Nanobody edits against a fungal N-terminal domain-containing protein

The target was a fungal N-terminal domain-containing protein from Herpotrichiellaceae.

Target sequence: MDLLLREEAGRAQDISEILNAVRNNDLDHEQDITLAITGLNGLSWALRELNRQIDAVNGRLRKTFANDLKLLQHSVAFTLQDVWTILGRLPRVAIAADYQDAWKELVRYCTNMGKQTLDMRLKTYELFACSLCKVLQR

Starting nanobody, numbered sequentially along the chain: QVQLQESGGGLVQAGGSLRLSCKASGIGVRMALATWYRQAPGKERELVALITRSGVGNTVDSVKGRFTISRDNVQNTVYLEMNNLKPEDTAVYYCNAILESVFQFYWGQGTQVTVSS

All structures and effects on binding described here came from computation, not experiment.

Trial 1. S54G in CDR2 and F103W in CDR3 were together predicted to be damaging relative to the starting design, which remained the parent. Gly54 kept a backbone hydrogen bond to target Asp68 but lacked the one from the serine hydroxyl. Trp103 still lay against target Leu71, His74 and Phe78 but no longer met Ser75, so the larger ring found no new partner. Either edit could have been responsible.

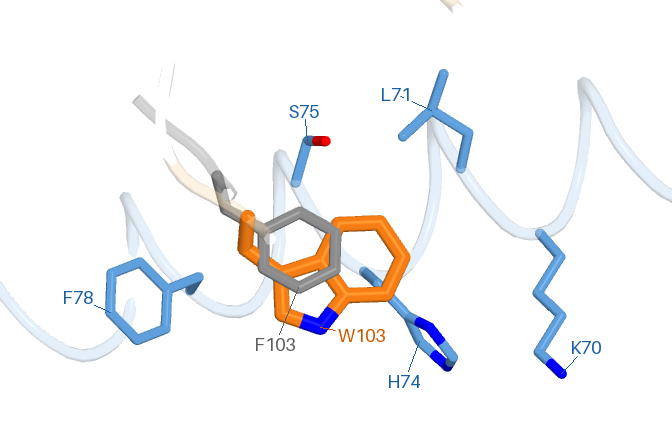
F103W beside target Leu71, His74, Ser75 and Phe78, with the old side chain gray, the new one orange and target residues blue. Here and below, any dashes link polar atoms that lie close in one sampled model; the text goes by what most predictions agree on, which may be fewer bonds.

Trial 2. With T52F in CDR2 and F103Y, predicted affinity decreased sharply. Phe52 gave up threonine's hydrogen bond to target Asp68 and reached Ser131, Leu132 and Val135, while Tyr103 added a hydrogen bond to target His74. However, binder Leu50 left target Phe128 and binder Ser54 lost its backbone bond to Asp68. The ring at 52 may have crowded its neighbors, though neither edit was tried alone.

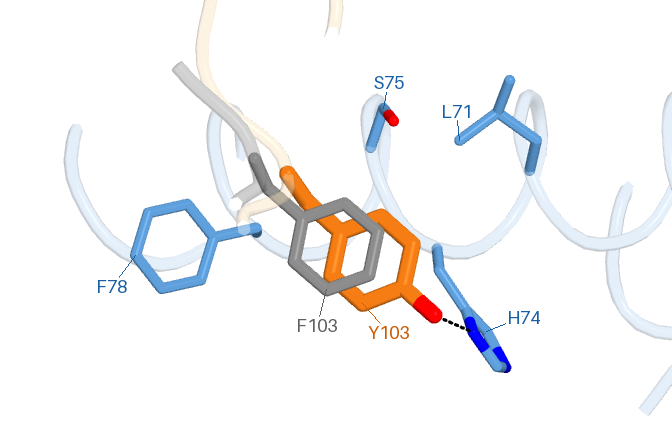
F103Y with target Leu71, His74, Ser75 and Phe78.

Trial 3. The CDR1 edit L33V was computed to be unfavorable. Valine retained leucine's contact with target Phe128 and added Leu71, while binder Val56 lost touch with target Phe65. With gains as well as losses, the contacts offered no clear explanation.

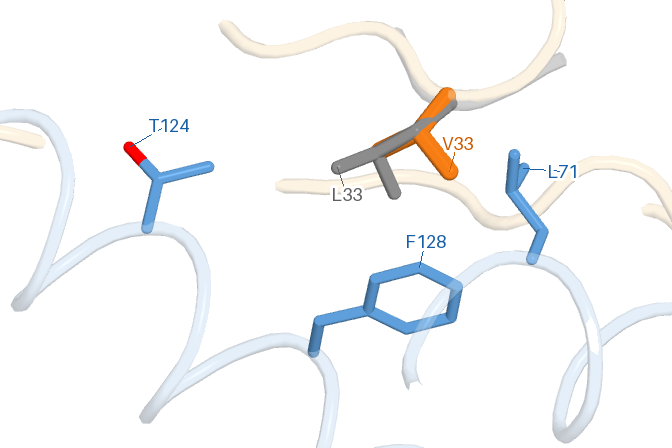
L33V near target Leu71, Thr124 and Phe128.

Trial 4. Predicted affinity decreased with V56E in CDR2. Valine had rested against target Phe65, Ser131 and Val135. Of these, glutamate kept only Val135, and it formed a salt bridge with target Arg138. The charge pair apparently did not repay the lost packing.

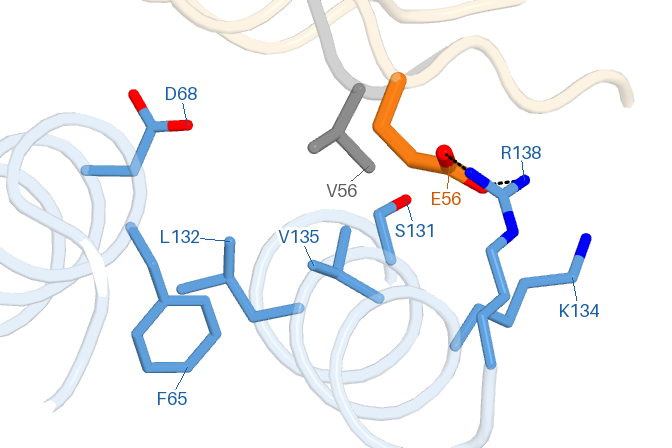
V56E among target Phe65, Ser131, Val135 and Arg138.

Trial 5. The CDR2 pair L50Y and S54D was predicted to be severely damaging. In the parent, binder Leu50 sat against target Leu127 and Phe128, and binder Ser54 hydrogen-bonded to target Asp68. The edited nanobody could not be placed reliably, so its contacts were unknown. Crowding by tyrosine and repulsion between the aspartates were both plausible causes.

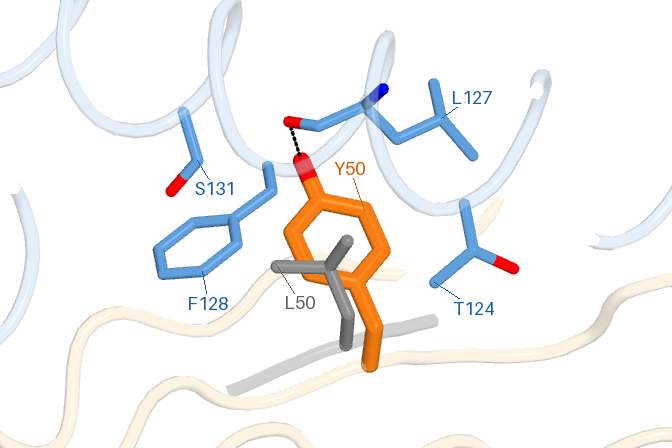
L50Y with target Thr124, Leu127, Phe128 and Ser131.

Trial 6. R53I in CDR2 was predicted to be advantageous, and this design became the parent. Arginine had engaged target Asp68 only through a backbone hydrogen bond. Isoleucine preserved that bond and also nestled against target Asn67, Asp68 and Leu71. A compact nonpolar side chain seemed to suit this helical surface better than a long, flexible, charged one.

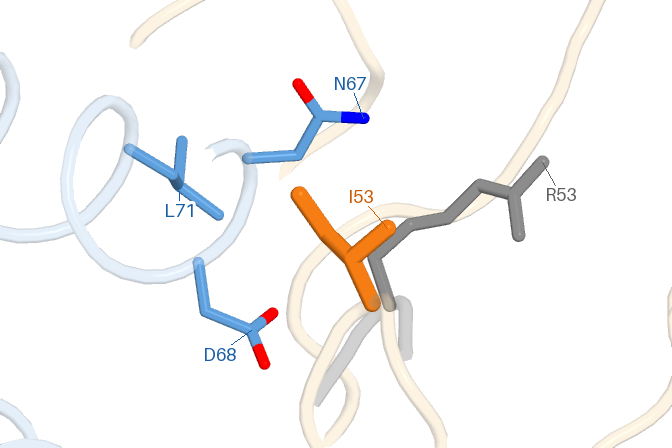
R53I next to target Asn67, Asp68 and Leu71.

Trial 7. F105E in CDR3 left predicted affinity essentially unchanged, and the parent stayed as it was. The phenyl ring had contacted target Gln116, Arg121, Thr124 and Tyr125. Glutamate replaced that packing with a salt bridge to Arg121, suggesting that a well-placed charge was worth about as much as the ring.

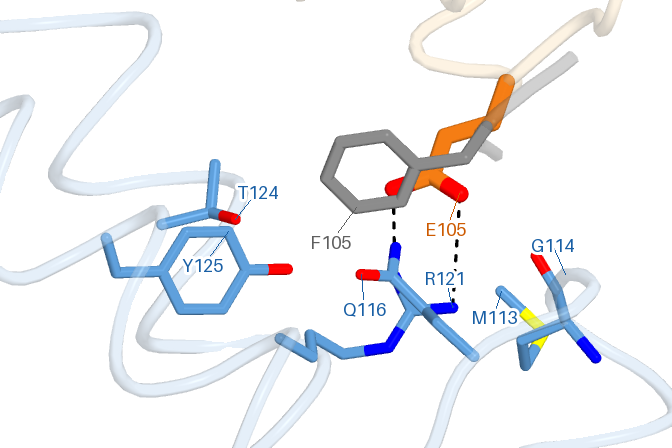
F105E with target Gln116, Arg121, Thr124 and Tyr125.

Trial 8. L33F was computed to be strongly unfavorable. Phenylalanine stayed on target Phe128 and extended to Thr124, but binder Thr52 stopped packing against target Asp68. Since the smaller valine had also lowered predicted affinity, this site probably depended on leucine's shape as well as its hydrophobicity.

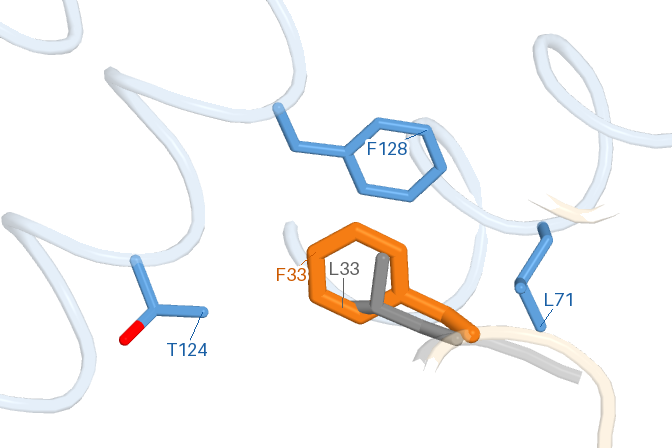
L33F beside target Leu71, Thr124 and Phe128.

Trial 9. Combining L33D with N96D in CDR3 brought a large decrease in predicted affinity. Asp96 hydrogen-bonded to target Gln116, which asparagine had only grazed. Asp33 put a carboxylate against target Leu71 and Phe128, close to the similarly charged Asp68, and binder Ile53 lost its backbone bond to Asp68. Repulsion and the cost of stripping water from Asp33 were likely causes, although the edits were not separated.

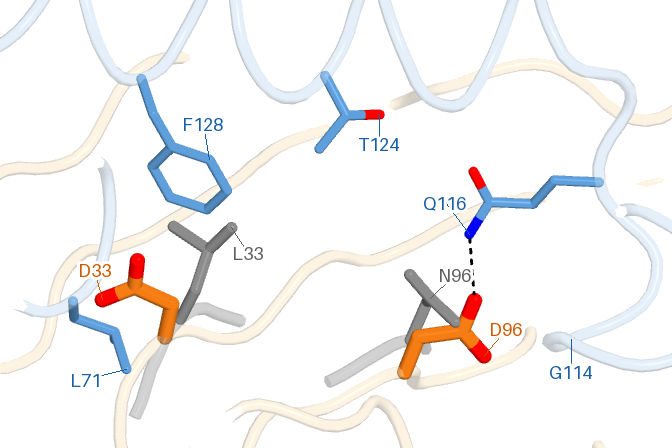
L33D and N96D with target Leu71, Gln116 and Phe128.

Trial 10. Predicted affinity increased with T52I and F105E, and both were carried forward. Ile52 gave up threonine's hydrogen bond to target Asp68, kept the packing against Asp68 and Phe128, and added Ser131 and Leu132. Glu105 again paired with target Arg121. Because F105E alone had been neutral in the same parent, the gain probably came from T52I. Isoleucine may have filled this largely nonpolar site without the crowding suspected for phenylalanine.

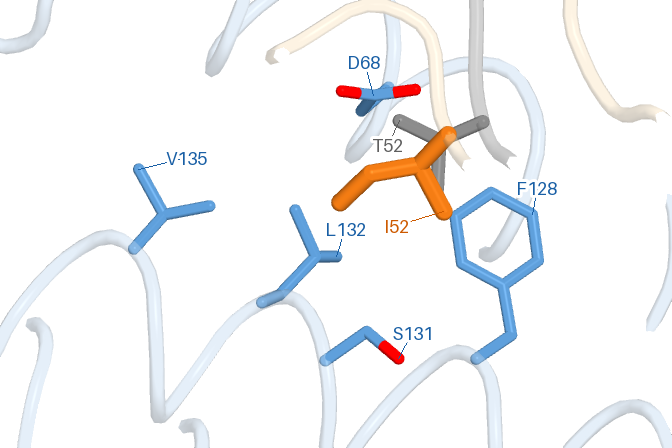
T52I among target Asp68, Phe128, Ser131 and Leu132.

Trial 11. L50T with S54Q was predicted to be highly damaging. Thr50 held on to target Leu127 but lost Thr124 and Phe128. Gln54 still hydrogen-bonded to target Asp68 through its side chain, but lost the backbone bond to it and serine's bonds to the main chain of target Thr64 and Phe65. Reduced hydrophobic cover at 50, excess length at 54, or both could have accounted for the drop.

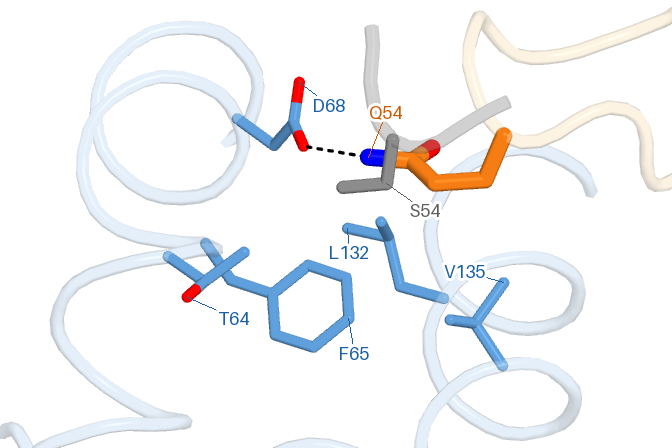
S54Q near target Thr64, Phe65, Asp68 and Val135.

Trial 12. I53V and N58D, both in CDR2, were computed to be unfavorable together. The shorter Val53 stayed on target Asp68 but no longer reached Thr64 or Asn67. Asp58 kept asparagine's contacts with target Leu127 and Ser131, and its hydrogen bond to target Lys134 became a salt bridge. Lost packing at 53 may have outweighed that pairing, but a cost from N58D could not be excluded.

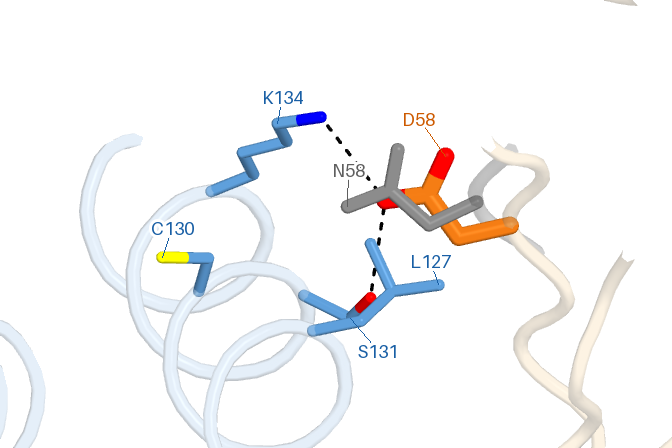
N58D with target Leu127, Ser131 and Lys134.

Trial 13. The CDR2 edits S54A and T59V were predicted to be tolerated, with no clear gain, and were not kept. Ala54 retained the backbone bond to target Asp68 and the contact with Val135 while losing serine's other hydrogen bonds. Binder residue 59 only brushed target Leu127 in either form. In this parent, small size at 54 appeared to matter more than the hydroxyl.

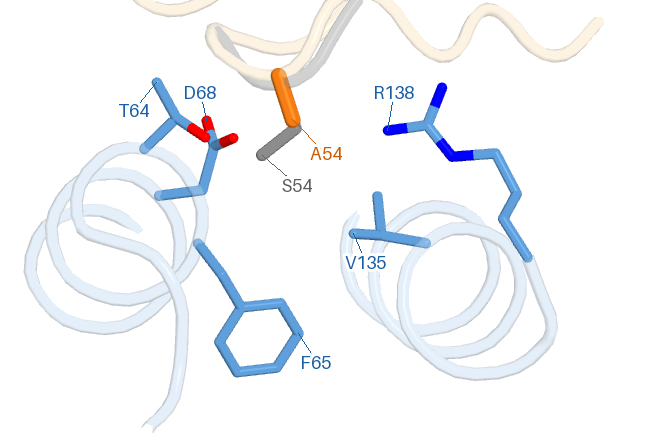
S54A beside target Thr64, Phe65, Asp68 and Val135.

Trial 14. After L50I and V56I, predicted affinity decreased steeply. Ile50 remained on target Leu127 and Phe128 but lost Thr124. Ile56 touched only target Val135, whereas valine had also met Ser131, Lys134 and Arg138. Both edits preserved hydrophobicity, which pointed to a poorer fit from altered branching or size at one or both positions.

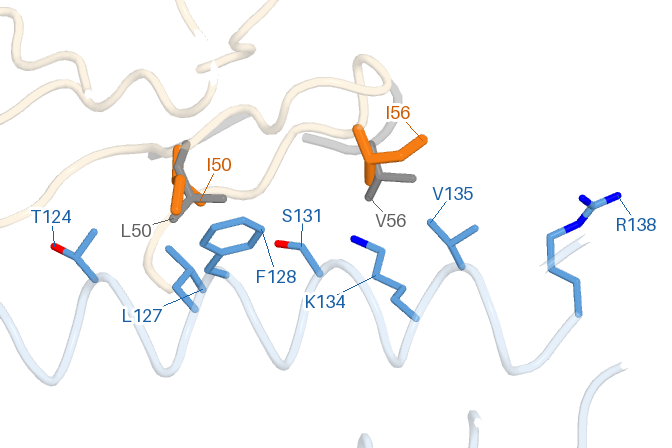
L50I and V56I with target Thr124, Leu127, Phe128 and Val135.

Trial 15. A32I in CDR1 was computed to be very unfavorable. Isoleucine pressed against target Leu71, which alanine had scarcely reached. Meanwhile binder Ile53 lost target Asn67, and binder Ser54 lost its bond to the backbone of target Phe65. The added bulk may have nudged CDR2 out of position.

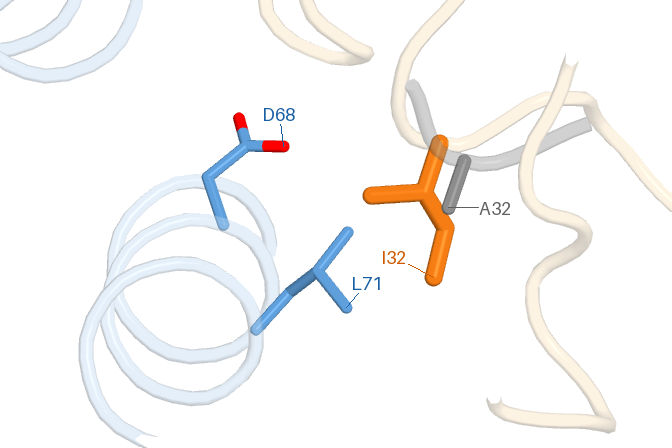
A32I near target Asp68 and Leu71.

Trial 16. G28P in CDR1 together with F103E was computed to be favorable, and both were kept. Glu103 lay against target Phe78, whereas the parent's phenylalanine had touched Leu71 and His74. Binder Ser101 now met target His74, and binder Val102 gained packing and a backbone hydrogen bond with target Ser75, suggesting that CDR3 had resettled. Binder residue 28 made no consistent target contact before or after, though proline might have stiffened CDR1. The gain could not be assigned to either edit.

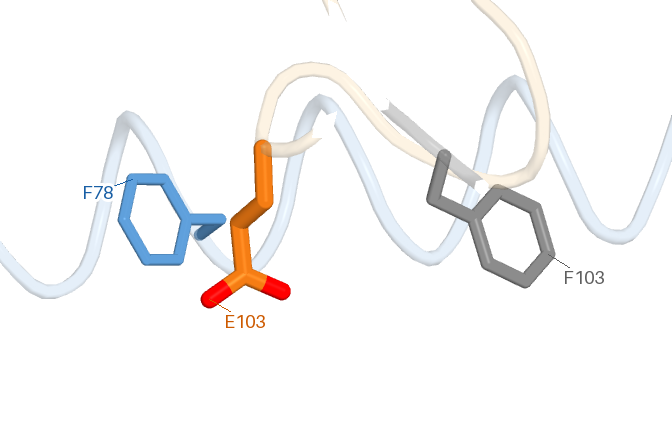
F103E beside target Phe78, with the old binder laid onto the new pose.

The design from trial 16 was the best overall. It carried G28P, T52I, R53I, F103E and F105E, its interface was modelled with confidence, and its predicted affinity was far above that of the start.

Final sequence: QVQLQESGGGLVQAGGSLRLSCKASGIPVRMALATWYRQAPGKERELVALIIISGVGNTVDSVKGRFTISRDNVQNTVYLEMNNLKPEDTAVYYCNAILESVEQEYWGQGTQVTVSS

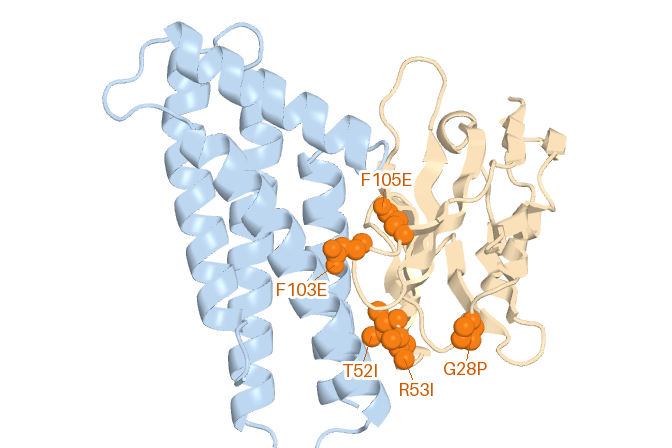
The whole final complex, with the target pale blue, the binder pale orange and side chains that differ from the start as orange spheres.

The predictions favored a closely fitted CDR2 spanning the target helices that bear Asp68 and Phe128. Aliphatic side chains of particular shapes did best: binder Leu50 on target Leu127 and Phe128, binder Ile52 on target Phe128 and Leu132, binder Ile53 along target Thr64, Asn67 and Asp68, and binder Val56 on target Val135. Binder position 54 suited a small residue, serine or alanine, with the backbone at 53 and 54 hydrogen-bonded to Asp68. Binder Asn58 supplied polar links to target Ser131 and Lys134, and in CDR1 Leu33 was preferred against Phe128.

In CDR3, the predictions did not require aromatic rings at 103 or 105. They accepted Glu105 opposite target Arg121, and favored Glu103 by target Phe78 when it came with Pro28. Framework Tyr37 and Leu47 covered target Met120 and Thr124, though neither was varied. The changes to avoid, on these predictions, were extra bulk at binder position 32, a smaller or larger residue at 33 and glutamate at 56. Paired edits also cautioned, less directly, against a negative charge at 33, replacing Leu50, a ring at 52 and larger side chains at 54. A new hydrogen bond or salt bridge did not by itself signal higher predicted affinity, especially when the existing CDR2 contacts were disturbed.